# Design review: a minibinder against the TIR domain-containing protein of *Carya illinoinensis*

The binder covers a greasy, aromatic surface on the target. Most of it is one helix, presenting Phe157, Phe161, Phe164, Ile165 and Phe169, with Lys168 adding positive charge among them. Phe89 and Trp141 lie alongside on strands, and the loop residues Ser139 and Gly140 edge the site. The target is a TIR domain-containing protein from pecan.

Target sequence: MTVFLSFRGANKNFTDHLYSALMRVGIHTFRDDGELPRGGNISTELQKAIHGSKISIVVFSKGYADSKWCLNELVEITHRAKIGVQTLFPIFYHVDTSNIRKQTGTFADAFARHEEQFQNDMERVKGWRAALRDASSHSGWDIKEVANGYYASFSCFFLHFLSFICFKFLSKFYKIERTKIGLTEQVAFG

The binder is a 65-residue helical minibinder. Its helix 1 sets Leu9 against the aromatic helix, while Asp10 and Glu13 form salt bridges with target Lys168. Helices 2 and 3 add Met27, Met38 and the polar residues Gln28 and Gln35.

Starting binder sequence: MNMTPEEYLDKLEEEYGITAEEIIDIMQTYSEEFQEHMKALEKGQSEEKQQQFFDFMKEAHEKRN

Co-folded model of the target and the binder:
Amino acid sequence: MTVFLSFRGANKNFTDHLYSALMRVGIHTFRDDGELPRGGNISTELQKAIHGSKISIVVFSKGYADSKWCLNELVEITHRAKIGVQTLFPIFYHVDTSNIRKQTGTFADAFARHEEQFQNDMERVKGWRAALRDASSHSGWDIKEVANGYYASFSCFFLHFLSFICFKFLSKFYKIERTKIGLTEQVAFG
Amino acid sequence: MNMTPEEYLDKLEEEYGITAEEIIDIMQTYSEEFQEHMKALEKGQSEEKQQQFFDFMKEAHEKRN
């Protein structure tokens, strides 16, 4: 049982801390960085990871839509959320949600390139746009840029809260042992 | 006085009857107000700030029922 974490490289410090917080509470987390090079054989493992997860966390950054890989993942994730078999939790990392919804700024630039590249497959581009609009239609957690160190402190509290709410939610579907997690949390947080 | 994130979640479930699913729903539906409470608690937890958070969650839960 896993959380699926979709992101693109530019927010790596945040996503590394989120990944660590989820793992510390006993949640197996699949991290899929859309900036990394891709091989053709990864699609089967990706599909298993998305379909085996009850929660998908999507970290939107300014460059997210530049990655066709991220957009393909988002189409699958939003579809599964729409049919009710998965919970989508968007995190807006240093991006204005209106830019995602209206597809302006860096998102407009990304889609201008995709429309040129995929002139013979505009249905795919339309699907990508729809997935972005769908995901951004829900209010998610905004991570705003703040002073160094101060921002990290805020992120830690939220990350721990998010990790424990994920744990409680997943516990209704899976038996996750809390004895190790509870002991580690008391030592780590106390 | 300081509570861990898990203690907040336990209290919401045990004392307020708000499930994990409902907490996620509130986090997404009232995300701006939720985030303001999280920021306030992170800066320093007082009984007043804690009670304000629980009052917010209770009110949000009632609105969603």
């Amino acid at each position: 049982m896993t959380v699926f974490l979709s992101f693109r490289g530019a927010n790596k410090n945040f996503t590394d801390h989120l990944y660590s917080a989820l793992m510390r509470v006993g949640i197996h987390t699949f991290r899929d960085d859309g900036e990394l090079p891709r091989g053709g054989n990864i699609s089967t493992e990706l599909q298993k990871a998305i379909h085996g997860s009850k929660i998908s966390i999507v970290v939107f950054s300014k460059g997210y839509a530049d990655s066709k890989w991220c957009l393909n993942e988002l189409v699958e994730i939003t579809h599964r959320a729409k049919i009710g078999v998965q919970t989508l939790f968007p995190i807006f990392y240093h991006v204005d949600t209106s830019n995602i919804r209206k597809q302006t700024g860096t998102f407009a630039d990304a889609f201008a390139r995709h429309e040129e590249q995929f002139q013979n497959d505009m249905e795919r581009v339309k699907g990508w746009r729809a997935a972005l609009r769908d995901a951004s239609s829900h209010s998610g957690w905004d991570i705003k840029e703040v002073a160094n160190g101060y921002y990290a402190s805020f992120s830690c509290f939220f990350l721990h809260f998010l990790s424990f709410i994920c744990f409680k939610f997943l516990s209704k579907f899976y038996k996750i042992e809390r004895t190790k997690i509870g002991l580690t949390e008391q030592v780590a947080f106390g | 006085m300081n509570m861990t994130p898990e203690e907040y979640l336990d209290k919401l479930e045990e004392e307020y009857g708000i499930t994990a699913e409902e907490i996620i729903d509130i986090m997404q539906t009232y995300s701006e107000e939720f985030q303001e409470h999280m920021k306030a608690l992170e800066k320093g937890q007082s009984e007043e700030k804690q009670q304000q958070f629980f009052d917010f969650m209770k009110e949000a839960h009632e609105k969603r029922n």

Structures and outcomes alike are computed, with binding effects predicted from modelled interfaces; nothing here is measured. Each trial is compared with the template, the best design so far.

## 1. Trial 1: M27L + E42F

This trial pairs a substitution in helix 2, M27L, with one in helix 3, E42F. The pair is less likely to bind, by the model. In the template, binder Met27 touches target Phe89 and Phe161, and Glu42 lies against Phe157. The variant's placement is too uncertain to say what replaces those contacts. Both new side chains are hydrophobic, as is the surface they face, so the old contacts do not explain the drop. The template stays.

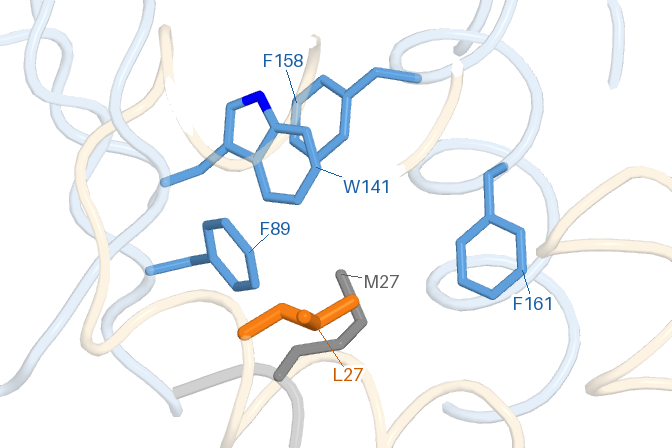
Close-up of M27L laid onto the earlier pose, with the old side chain gray, the new one orange, and target Phe89, Trp141, Phe158 and Phe161 blue. Throughout, dashed lines are the polar contacts of just the one model drawn; a bond that most other predictions lack is treated as absent in the text.

## 2. Trial 2: L9A + E42A

Here L9A in helix 1 joins E42A in helix 3, and both side chains shrink to a methyl group. Computed binding goes down. Binder Leu9 had reached target Phe161, Phe164, Ile165 and Lys168, while Glu42 met Phe157. No reliable new contacts can be read for either alanine. Lost reach is one possible cause, but the pair cannot show which position matters. The template is unchanged.

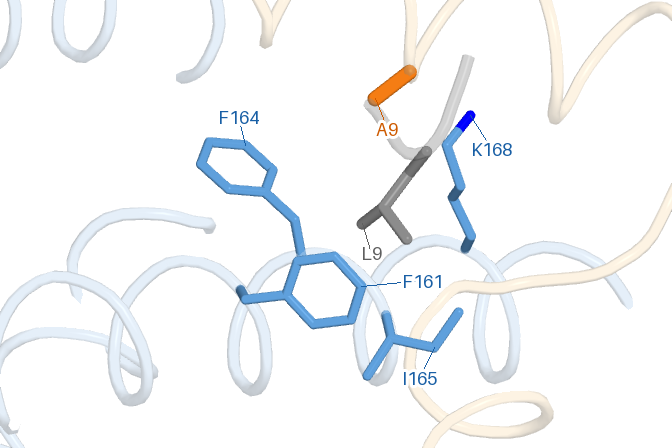
Close-up of L9A laid onto the earlier pose, with target Phe161, Phe164, Ile165 and Lys168.

## 3. Trial 3: Q28K + S31P

Q28K falls in helix 2 and S31P in helix 3. Together they underperform the template in silico. The side chain of binder Gln28 hydrogen-bonds to the backbone of target Leu88, and Ser31 rests on Ser139. The model does not place the variant firmly enough to show whether either contact survives. Lysine brings a charge where a neutral amide had served, which may be part of the cost. The template carries on as before.

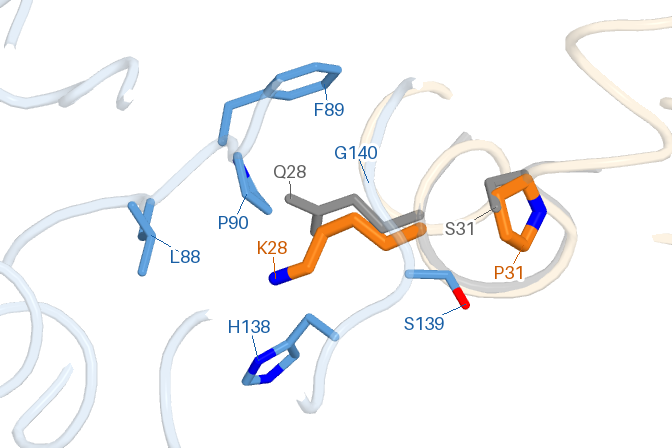
Close-up of Q28K and S31P laid onto the earlier pose, with target Leu88, Phe89, Pro90, His138, Ser139 and Gly140.

## 4. Trial 4: L9W + Q35L

Position 9 now receives a large aromatic, L9W, alongside Q35L in helix 3. By the model, this variant is less likely to bind. Binder Leu9 had packed among Phe161, Phe164, Ile165 and Lys168 of the target. Gln35 had lain on Trp141, its side chain hydrogen-bonding to the backbone of Gly140 and Asp142. Leucine cannot make such hydrogen bonds, a likely part of the loss, though tryptophan's share is unknown. The new interface itself is unclear, and the template holds.

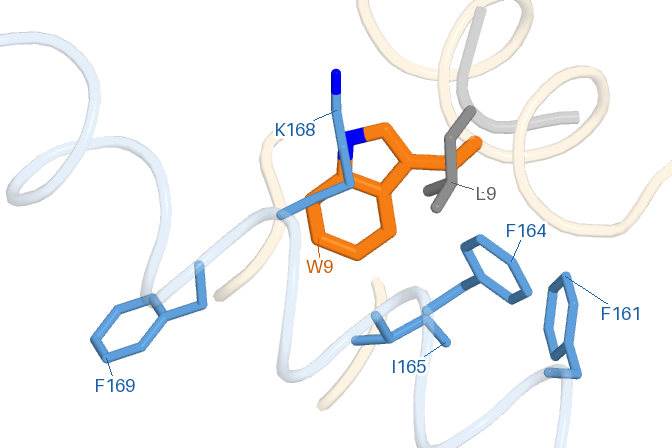
Close-up of L9W, with target Phe161, Phe164, Ile165, Lys168 and Phe169.

## 5. Trial 5: Y8F + Q35R

Y8F removes a hydroxyl from helix 1, and Q35R puts a long, charged side chain in helix 3. The outcome is again a fall in computed binding. Binder Tyr8 had packed on target Phe157, a contact phenylalanine could in principle keep. Gln35 had joined Trp141 to the backbone of Gly140 and Asp142. Arginine is larger and charged, so it may not fill the amide's place, but the uncertain model cannot confirm this. The template does not change.

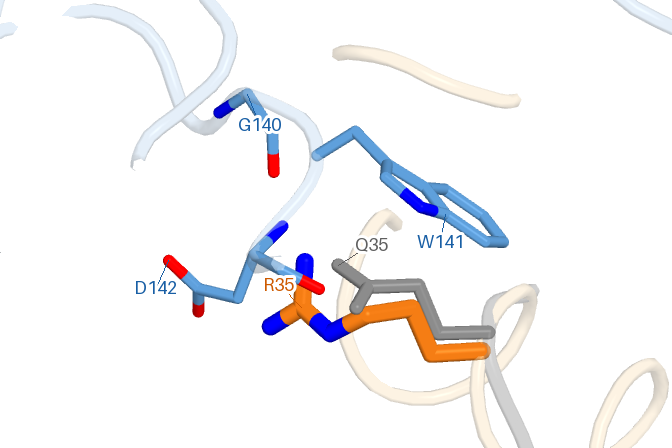
Close-up of Q35R laid onto the earlier pose, with target Gly140, Trp141 and Asp142.

## 6. Trial 6: A20V + E42M

A20V enlarges a small residue in helix 2, while E42M swaps an acid for a flexible hydrophobe in helix 3. The template outperforms this pair in silico. Binder Ala20 sits against target Lys168 and Phe169, and Glu42 against Phe157; after the substitutions, neither position has a trustworthy set of contacts. Valine's extra bulk may be awkward beside Phe169, though E42M could equally be responsible. Nothing is carried forward.

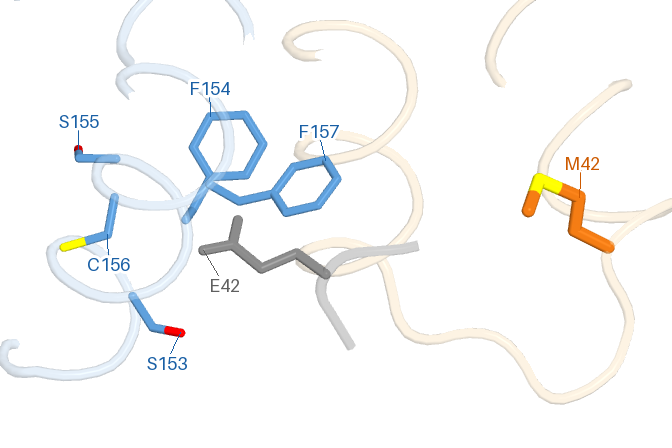
Close-up of E42M laid onto the earlier pose, with target Ser153, Phe154, Ser155, Cys156 and Phe157.

## 7. Trial 7: L9G + K39E

L9G strips the side chain from position 9, and K39E reverses a charge in helix 3. Computed binding goes up by a large margin. Gly9 keeps only marginal contact with target Phe161, Phe164, Ile165 and Lys168, while Glu39 comes just within reach of Ser153, where Lys39 had no steady partner. Nearby, binder Tyr8 and Leu12 now pack on Phe161, and Asp10 on Phe164. In exchange, Ser31 loses Ser139 and Gln35 loses its hydrogen bond to the Gly140 backbone. Removing Leu9's bulk may let its neighbors settle closer, but K39E is not separated from that effect. This variant becomes the template.

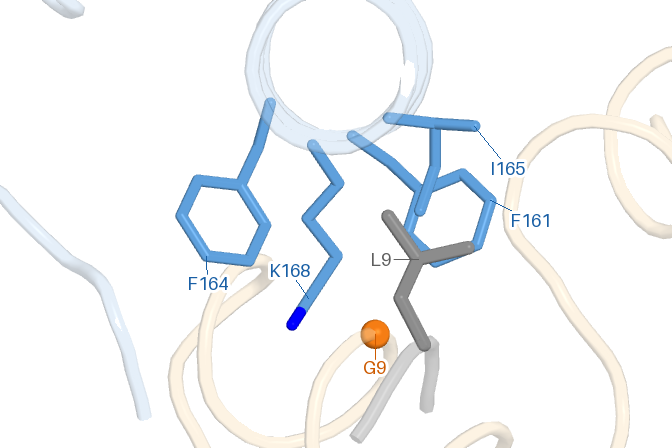
Close-up of L9G, with target Phe161, Phe164, Ile165 and Lys168.

## 8. Trial 8: L12K + I23L

L12K places a charge in helix 1, and I23L exchanges one hydrophobe for its isomer in helix 2. The pair is far less likely to bind, by the model. In the new template, binder Leu12 packs on target Phe161, and Ile23 on Phe161 and Ile165. What the variant does there is unresolved. A lysine facing Phe161 exchanges a greasy contact for a charged one, a plausible source of the loss. The template remains.

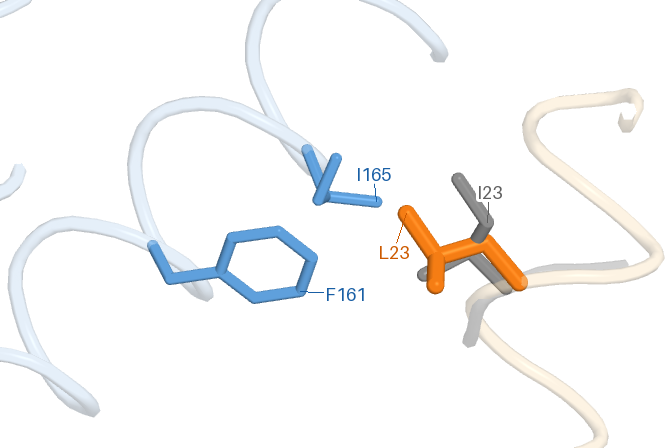
Close-up of I23L laid onto the earlier pose, with target Phe161 and Ile165.

## 9. Trial 9: E13Y + F34Y

Two tyrosines arrive together: E13Y in helix 1 and F34Y in helix 3. The variant falls far below the template in predicted binding. Binder Glu13 had paired its negative charge with target Lys168, and Phe34 had packed on Phe158 and Phe161. Tyrosine at 13 cannot supply that charge, which may weigh heavily. The added hydroxyl at 34 is untested alone, and no dependable new contacts emerge. The template is kept.

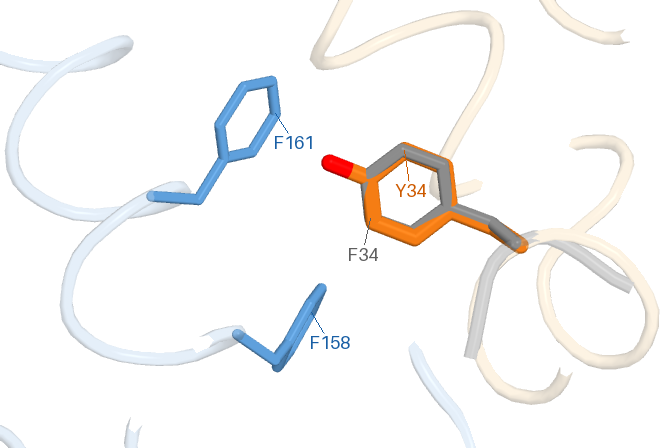
Close-up of F34Y laid onto the earlier pose, with target Phe158 and Phe161.

## 10. Trial 10: I23T + M38F

I23T introduces a smaller, more polar residue in helix 2, and M38F an aromatic ring in helix 3. The pair is much more likely to bind, by the model. Thr23 still meets target Phe161 and Ile165, as Ile23 did. Phe38 keeps Phe157, Phe158 and Phe161 and adds Trp141. Elsewhere, binder Glu13 packs on Lys168, Ala20 on Ile165 and Gln35 on Asp142, while Met27 gives up Leu162. An aromatic ring suits this aromatic cluster, so M38F may contribute, although the two substitutions are never tested apart. Both enter the template.

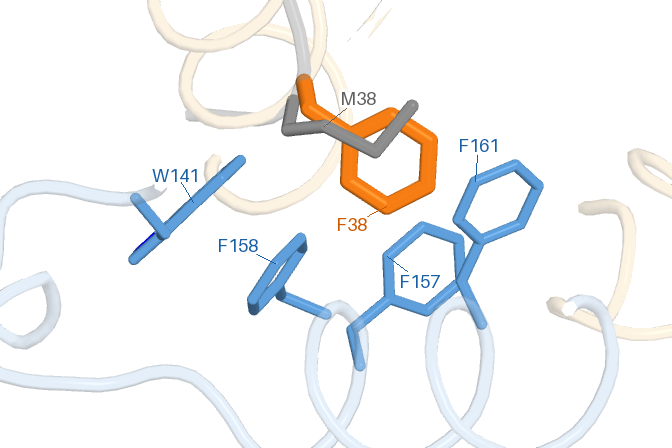
Close-up of M38F, the old binder laid onto the new pose, with target Trp141, Phe157, Phe158 and Phe161.

## 11. Trial 11: A20V + E21V

Two neighbors in helix 2 become valine, A20V and E21V. Computed binding drops sharply. Binder Ala20 had packed on target Ile165, Lys168 and Phe169; Glu21 had touched Phe169 and formed a salt bridge with Lys172. Valine at 21 has no charge to offer Lys172, a probable part of the penalty. The variant's own contacts are not settled, and the template is retained.

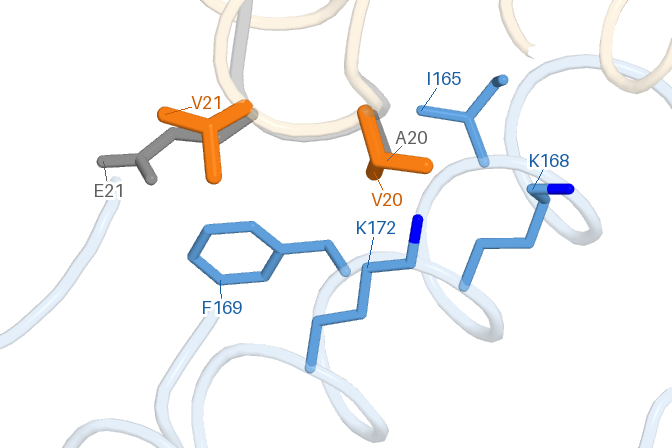
Close-up of A20V and E21V, with target Ile165, Lys168, Phe169 and Lys172.

## 12. Trial 12: E6R + S31E

E6R turns an acid into a base in helix 1, and S31E adds an acid in helix 3. This combination greatly underperforms in silico. Binder Glu6 had packed on target Phe164, and Ser31 on Ser139. Neither replacement has a clearly modelled partner. With Lys168 also on this target helix, a positive charge at 6 may be unwelcome, but S31E could share the blame. The template goes forward unaltered.

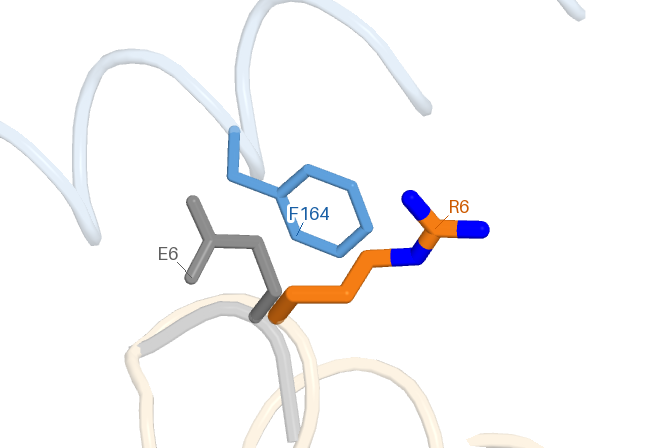
Close-up of E6R laid onto the earlier pose, with target Phe164.

## 13. Trial 13: E13Y + M27V

E13Y returns, this time with M27V in helix 2. The result is a large fall in predicted binding. Binder Glu13 both packs on target Lys168 and forms a salt bridge with it, while Met27 packs on Phe89, Phe158 and Phe161. The model leaves the replacements' contacts open. Loss of the acid opposite Lys168 again fits the result, and valine's shorter reach may add to it. The template survives.

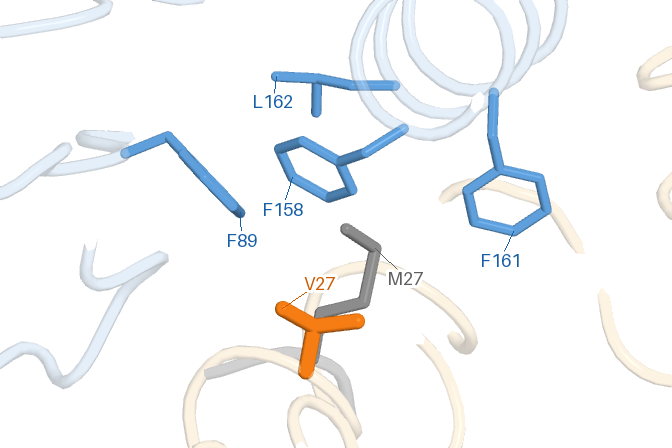
Close-up of M27V laid onto the earlier pose, with target Phe89, Phe158, Phe161 and Leu162.

## 14. Trial 14: M3L + K49N

M3L lies in the loop before helix 1, and K49N in helix 4. The variant outperforms the template in silico, by a plain margin. Yet binder residue 3 only grazes target Phe157 before and after, and residue 49 has no steady target contact in either form. The one recorded gain is elsewhere: the side chain of Glu42 now hydrogen-bonds to the backbone of Phe158. How the substitutions would bring that about is not evident from the contacts. Both are adopted into the template.

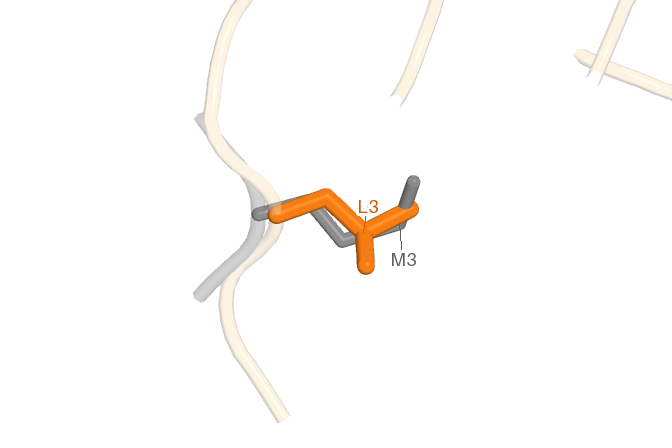
Close-up of M3L, with no target residue close enough to be drawn.

## 15. Trial 15: E39D + E42L

E39D shortens an acid in helix 3, and E42L removes one a turn further along. The pair is far less likely to bind, by the model. Binder Glu39 had packed on target Trp141. Glu42 had packed on Ser155 and Phe157 and hydrogen-bonded to Ser155 and to the Phe158 backbone. Leucine's side chain cannot form those hydrogen bonds, which probably hurts, though E39D is not isolated. The altered interface stays unresolved, and the template is not replaced.

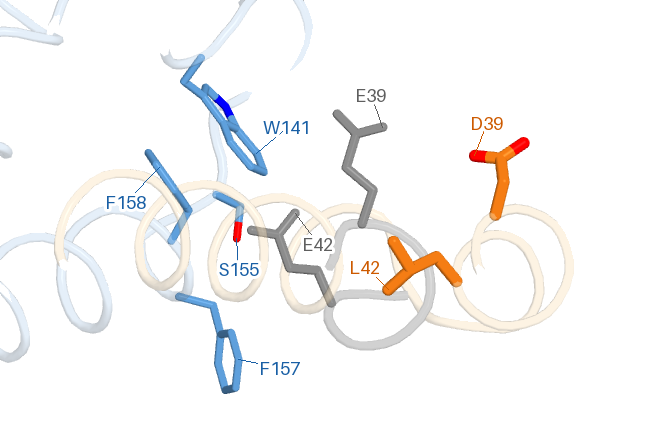
Close-up of E42L and E39D laid onto the earlier pose, with target Trp141, Ser155, Phe157 and Phe158.

The best design overall is therefore the one from trial 14, carrying L9G, K39E, I23T, M38F, M3L and K49N. Its predicted binding is far better than the starting design's.

Final binder sequence: MNLTPEEYGDKLEEEYGITAEETIDIMQTYSEEFQEHFEALEKGQSEENQQQFFDFMKEAHEKRN

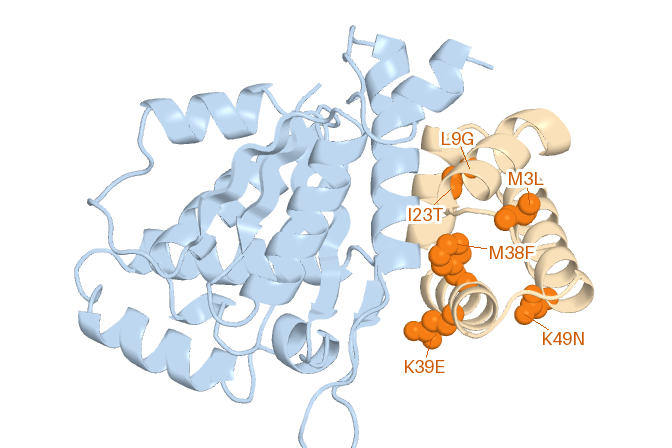
The whole final complex, with the target pale blue, the binder pale orange, and the side chains that differ from the start as orange spheres.

## What this target wants from a binder

The predictions favor a binder that meets the target's aromatic helix with hydrophobic side chains and surrounds them with well-placed acids. At the center, binder Tyr8, Leu12, Met27, Phe34 and Phe38 gather around target Phe157, Phe158 and Phe161. Phenylalanine at 38 also reaches Trp141, and threonine is accepted at 23.

Position 9 is best left as glycine: alanine and tryptophan both appear in weaker pairs, although every test there had a partner. Position 20 seems to prefer alanine, since valine falls short in two different pairs.

The acids deserve protection. Glu13 faces Lys168, and tyrosine there fails twice. Glu42 binds Ser155 and the Phe158 backbone in the final model, and phenylalanine, alanine, methionine and leucine all sit in losing pairs. Glu6 and Glu21 also look worth keeping, on thinner evidence.

At the strand and loop edge, Gln28 and Gln35 use their side chains to hold target backbone, so neutral amides are the safer choice; lysine at 28, and leucine or arginine at 35, accompany losses. Because substitutions came in pairs, these are leanings rather than verdicts on single residues. Testing L9G, M38F and K39E separately would sharpen them most.